The target is a putative zinc-binding protein from Colwelliaceae: MKNNKPLVFSCSGCSHLATMANDIALTLDSDGIAEMSCISWLMAASDEKIKAKCLGRKVILIEGCGDSCSQDCLIKAGVNIDAHFNISDLGFIARSASDGSLQENSIAMAHVYAELSRLGLSTT

The starting binder is a nanobody (VHH), numbered sequentially along its chain: QVQLVESGGGLVQPGGRLRLSCAASGFTSPPAYTQWYRQSPGTERELVAAILSVIDRTDYGDSVKGRFTISRDNAKTTVYLEMNSLKPEDTATYYCSAFKSLGQYWGRGTQVTVSS

The site is mostly helical. One stretch of the target presents Asp23, Leu26, Thr27 and Asp31, and another presents Leu102, Asn105, Ser106, Met109, Ala110 and Tyr113, with loops at the edges. All structures and outcomes here are computed predictions, and real binding may differ.

Binder Asp59, in CDR2, packs against target Leu102 and hydrogen-bonds to its backbone. How does the Asp59 to Gln mutant bind compared with the starting design?

Result: It is predicted to bind more tightly and becomes the running best. Gln59 still rests on target Leu102 and now hydrogen-bonds to target Asn105. A longer, neutral side chain probably suits a spot near the target's acidic Asp99.

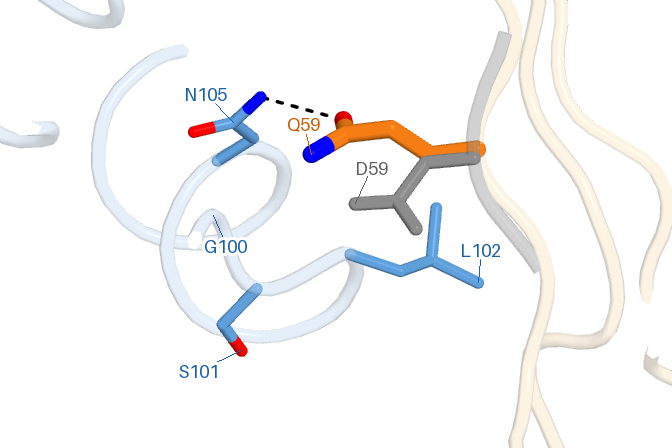
Asp59 to Gln near target Gly100, Leu102 and Asn105, with the old side chain gray, the new one orange and target residues blue. Each close-up shows one of several predicted models, with close polar atoms joined by dashes; the text goes by what most predictions agree on, which may be fewer bonds.

In CDR2, Leu52 lies against target Asp23 and Leu26, while Gln59 touches target Leu102 and Asn105. Does combining Leu52 to Lys with Gln59 to Met compromise recognition?

Result: Yes, predicted recognition suffers. Lys52 forms a salt bridge with target Asp23 and a hydrogen bond to Asn105, but Met59 cannot keep glutamine's hydrogen bond, and binder Ala32, Ile55 and Arg57 lose packing. These losses may outweigh the new bonds, though neither mutation can be blamed alone.

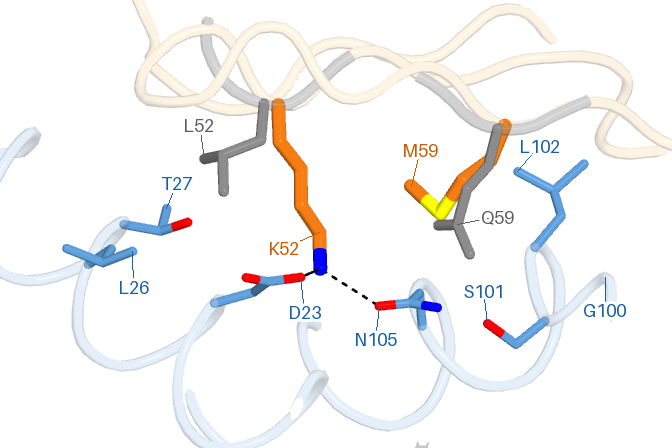
Leu52 to Lys and Gln59 to Met near target Asp23, Leu26, Leu102 and Asn105.

Binder Ser101, in CDR3, only grazes target Ile33. Would swapping the running best for the Ser101 to Gly mutant improve our hit?

Result: No, the prediction is a setback. Gly101 just brushes target Asp31 and Ile33, so the contacts explain little. Glycine may leave the loop too flexible.

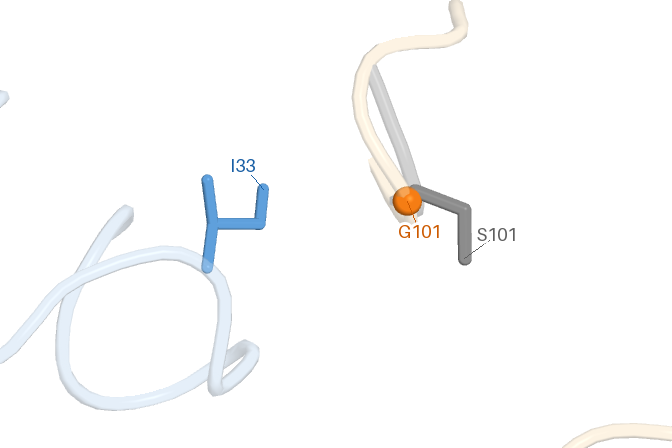
Ser101 to Gly beside target Ile33.

Gln35, in the binder's CDR1, hydrogen-bonds to target Ser106. How does the Gln35 to Asp mutant bind compared with the running best?

Result: It is expected to bind more weakly. Asp35 hardly reaches the serine and the hydrogen bond disappears. The shorter side chain probably leaves a charge in the interface without a good partner.

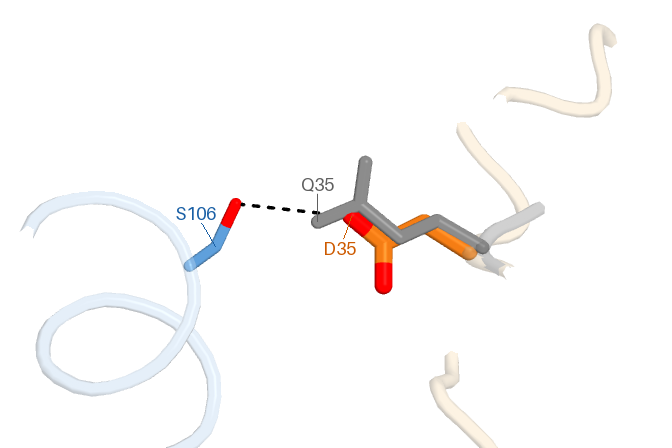
Gln35 to Asp beside target Ser106.

Binder Leu52 still packs against target Asp23 and Leu26. Does Leu52 to Asn compromise recognition?

Result: No, predicted recognition improves, and this mutant becomes the running best. Asn52 hydrogen-bonds to target Thr27. Nearby, binder Val54 settles against Thr27 and Ser30, and Ile55 moves from Leu26 to Asp23, while Ala32 and Arg57 lose some packing. A small amide seems to match this partly polar helix face better than leucine does.

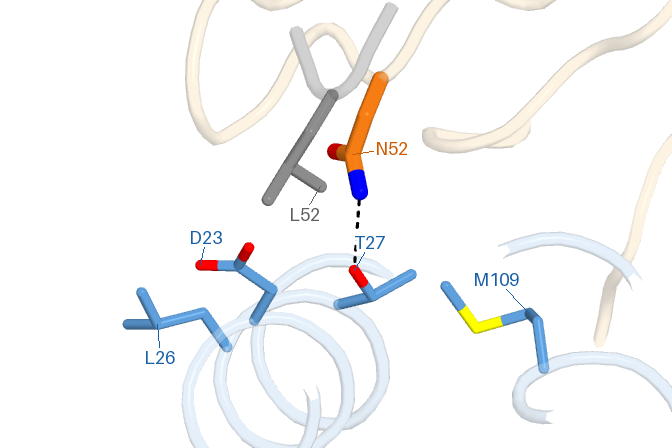
Leu52 to Asn near target Asp23, Leu26 and Thr27.

Ile55, in CDR2, now rests on target Asp23. Would swapping the running best for the Ile55 to Trp mutant improve our hit?

Result: No, the model predicts a large setback. Trp55 packs on target Leu26, but binder Val54 loses Thr27 and Ser30, and Arg57 loses a salt bridge with target Asp99. The bulky ring probably unseats CDR2, and added contacts in CDR3 do not make up for it.

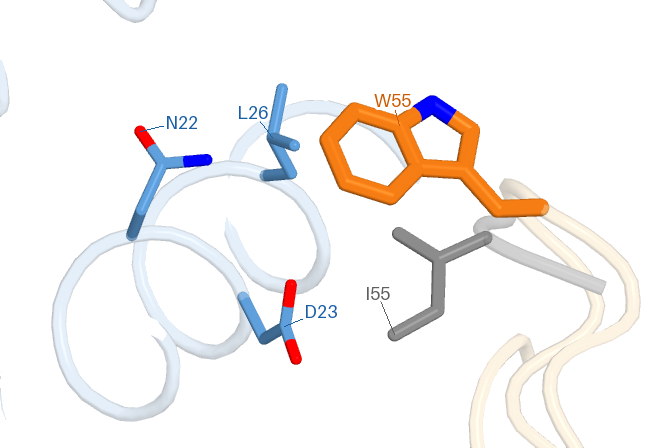
Ile55 to Trp near target Asn22, Asp23 and Leu26.

The backbone of Ala32, in CDR1, hydrogen-bonds to target Asp31, and Arg57, in CDR2, forms salt bridges with target Asp23 and Asp99. How does a mutant with Ala32 to Val and Arg57 to Lys bind compared with the running best?

Result: Predicted binding is about the same, so the running best stays. Val32 packs against target Thr27 and Asp31, Lys57 keeps both salt bridges, and CDR3 trades some contacts for others. Either positive side chain appears able to serve the two aspartates, although the mutations are only tried together.

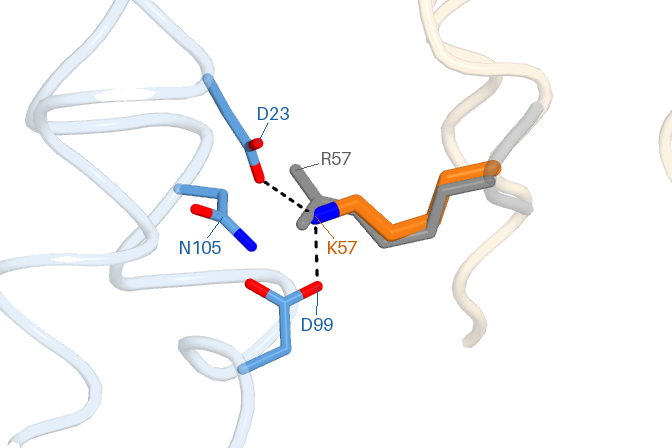
Arg57 to Lys near target Asp23, Asp99 and Asn105.

In CDR3, Phe99 covers target Met109, Ala110 and Tyr113, while Gly103 only skims Tyr113. Does pairing Phe99 to Trp with Gly103 to Asn compromise recognition?

Result: Yes, recognition is predicted to weaken. Trp99 keeps Ala110 and Tyr113 but loses Met109, and Asn103 adds no firm contact. The hydrogen bond from binder framework residue Tyr37 to target Ser106 also goes. The larger ring may fit poorly, but its effect cannot be separated from that of replacing the glycine.

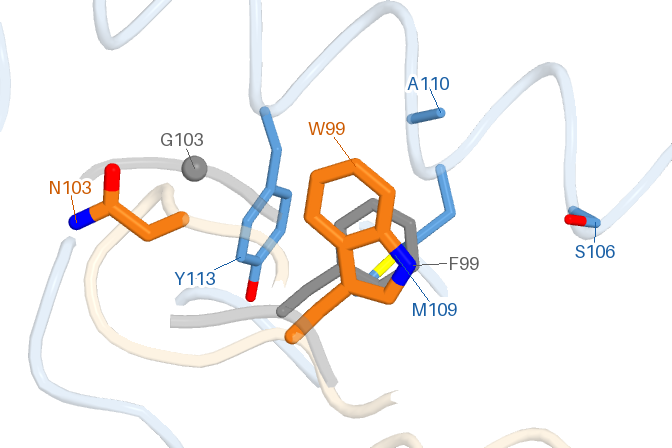
Phe99 to Trp and Gly103 to Asn near target Ser106, Met109, Ala110 and Tyr113.

In the running best, binder Ser101 now makes a backbone hydrogen bond to target Ser122 and touches Thr124. Would swapping in the Ser101 to Asp mutant improve our hit?

Result: No, the prediction is a lateral change, and serine stays. Asp101 gives up both contacts and only grazes target Asp31 and Ile33, while binder Leu102 gains packing on target Ile33, Leu116 and Ser117. This edge of the interface seems able to rearrange at little cost.

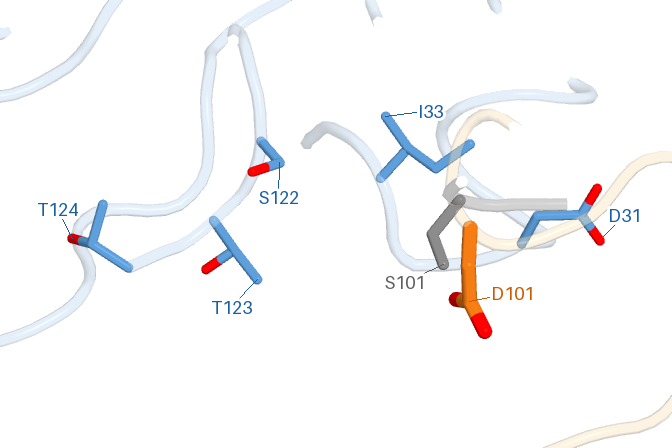
Ser101 to Asp near target Asp31, Ile33, Ser122 and Thr124.

Binder Phe99 lies across target Met109, Ala110 and Tyr113. How does the Phe99 to Leu mutant bind compared with the running best?

Result: It is modelled to bind about as well, and phenylalanine is kept. Leu99 lets go of Ala110 but holds Met109 and Tyr113. The patch apparently needs a fitting hydrophobic side chain, which need not be aromatic.

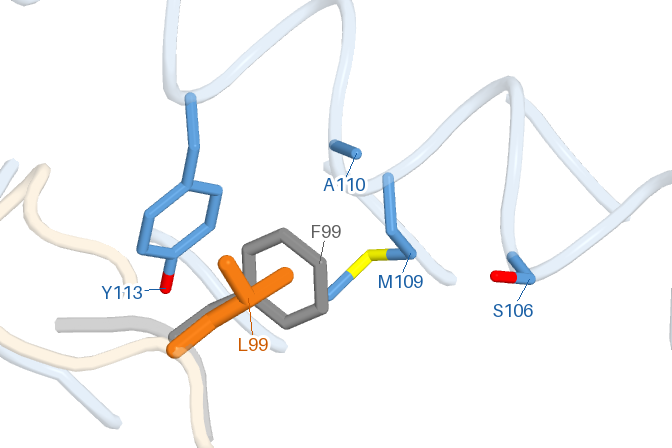
Phe99 to Leu near target Met109, Ala110 and Tyr113.

Binder Gln59 packs on target Leu102 and hydrogen-bonds to Asn105 and, by now, the Gly100 backbone. Does the reversal Gln59 to Asp compromise recognition?

Result: Yes, computed recognition declines. Asp59 keeps Leu102 and Asn105 but misses Gly100, and binder Arg57 loses its salt bridge with target Asp23. The Asn105 bond alone therefore does not explain glutamine's advantage, which more likely comes from its reach and lack of charge.

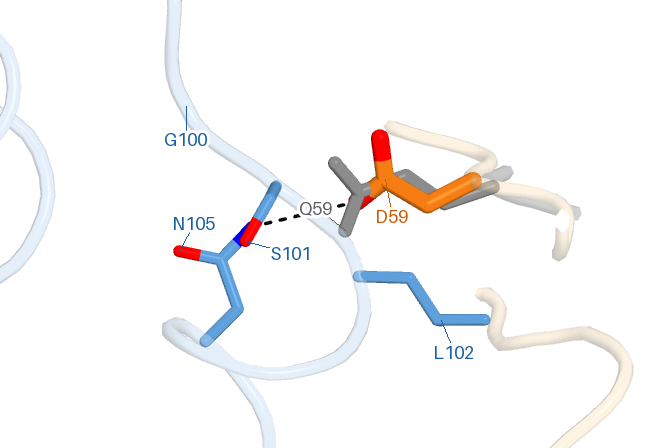
Gln59 to Asp near target Gly100, Leu102 and Asn105.

In CDR2, Ala50 scarcely reaches target Leu102, and Val54 sits against target Thr27 and Ser30. Would swapping the running best for a mutant with Ala50 to Thr and Val54 to Ala improve our hit?

Result: Yes, an improvement is predicted, and both mutations are carried forward. Thr50 packs on target Leu102, Ala54 keeps only Thr27, and binder Ile55 regains target Leu26. Filling one gap while trimming bulk elsewhere may seat the loop better, but neither mutation can be credited alone.

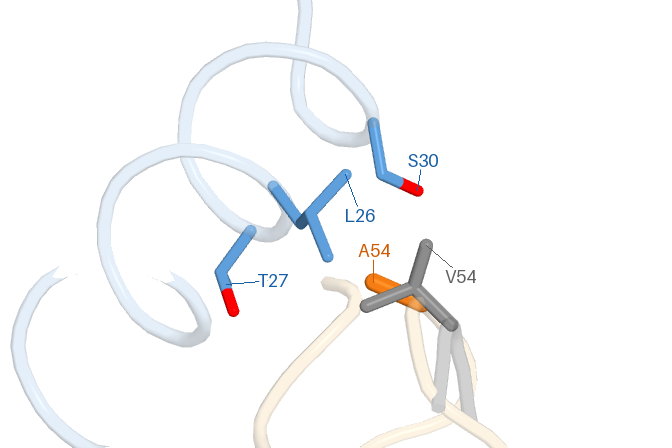
Val54 to Ala near target Leu26, Thr27 and Ser30.

Binder Asn52 hydrogen-bonds to target Thr27. How does the mutant reverting Asn52 to Leu bind compared with the running best?

Result: It is predicted to bind far more weakly. Leu52 packs against target Asp23 and Thr27 but cannot form the hydrogen bond. Binder Ile55 also loses Asp23, and Arg57 loses its hold on target Asp99. Asparagine probably both anchors CDR2 and lets its neighbours line up with their partners.

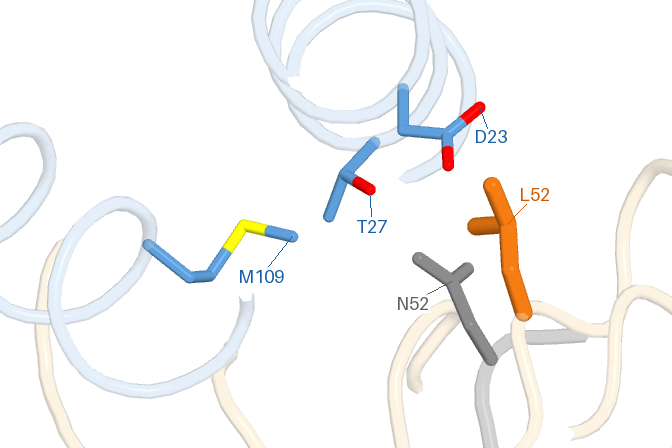
Asn52 to Leu near target Asp23, Thr27 and Met109.

Binder Ser101 meets target Ser122 through a backbone hydrogen bond. Does Ser101 to Glu compromise recognition?

Result: No, predicted recognition is essentially unaffected, and the running best stays. Glu101 keeps that bond and adds packing on Ser122. As with aspartate, the nature of the side chain seems to matter little at this rim.

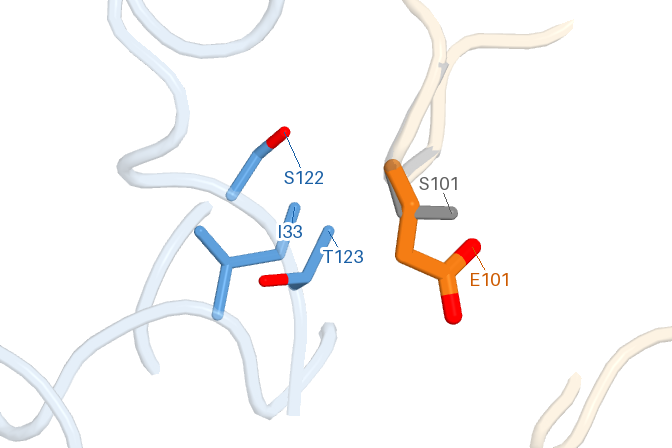
Ser101 to Glu near target Ile33, Ser122 and Thr123.

Binder Ile55 packs against target Asp23 and Leu26, and the backbone of binder Ser101 bonds to target Ser122. Would swapping in a mutant with Ile55 to Gly and Ser101 to Gly improve our hit?

Result: No, the expected setback is large. The binder shifts on the target, Gly55 has no lasting contact, and Gly101 only brushes target Ser117. Binder Thr50 loses target Leu102, and Asn52 loses its bond to Thr27. Glycine at 101 is already unfavorable alone in an earlier design, and removing the isoleucine probably adds to the damage, though its share is uncertain.

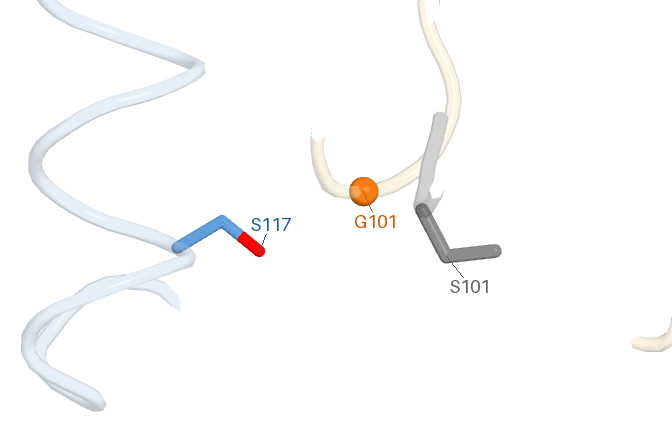
Ser101 to Gly near target Ser117, with the old binder laid onto the new pose.

Binder Phe99 still packs against target Met109, Ala110 and Tyr113. How does the Phe99 to Arg mutant bind compared with the running best?

Result: Weaker binding is predicted. Arg99 touches Ala110 and Tyr113 but loses Met109, and binder Tyr37 loses its bond to target Ser106, just as in the mutant with Trp99. A long, charged side chain probably suits this hydrophobic patch poorly.

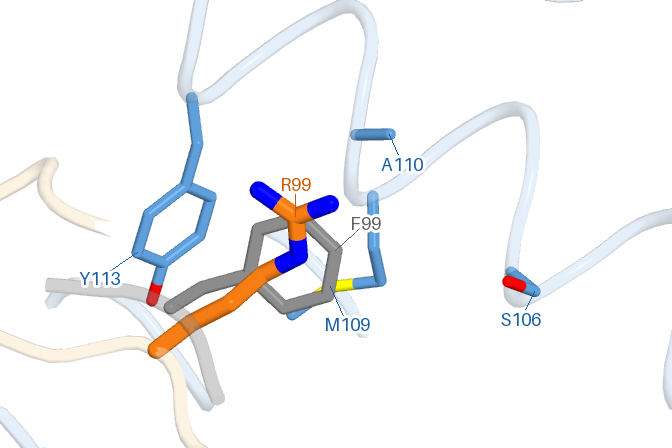
Phe99 to Arg near target Ser106, Met109, Ala110 and Tyr113.

The best design overall carries Ala50 to Thr, Leu52 to Asn, Val54 to Ala and Asp59 to Gln, all in CDR2. It is predicted to bind far better than the starting design, with a confidently modelled interface.

Its sequence is: QVQLVESGGGLVQPGGRLRLSCAASGFTSPPAYTQWYRQSPGTERELVATINSAIDRTQYGDSVKGRFTISRDNAKTTVYLEMNSLKPEDTATYYCSAFKSLGQYWGRGTQVTVSS

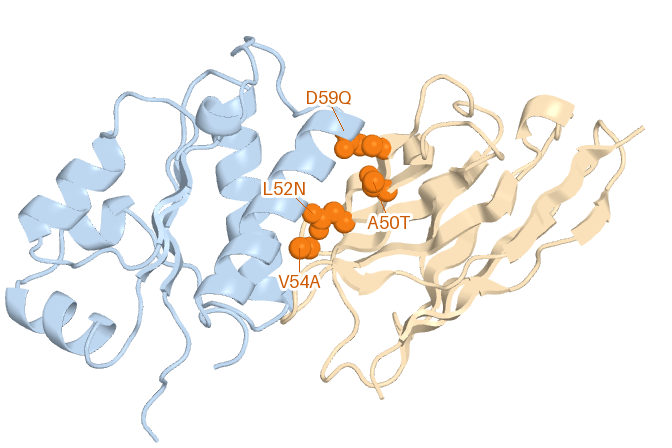
The final complex, with the target pale blue, the binder pale orange and the side chains that differ from the start shown as orange spheres.

Against this target, the predictions favor neutral amides that reach polar partners: binder Asn52 for target Thr27, Gln59 for the Gly100 backbone and Asn105, and Gln35, alongside Tyr37, for Ser106. They favor a fitting hydrophobic residue, Phe or Leu, at binder position 99 over target Met109 and Tyr113. Position 57 is positively charged in every design, facing target Asp23 and Asp99. Modest side chains suit the rest of CDR2, with Ile55 on target Asp23 and Leu26, and Thr50 and Ala54, supported only as a pair, on target Leu102 and Thr27. Binder position 101 accepts Ser, Asp or Glu.

The predictions argue against Asp at binder positions 35 and 59, Leu at 52, Trp at 55, Arg at 99 and Gly at 101. Trp at 99 and Gly at 55 also look unfavorable, though each appears only with a second mutation.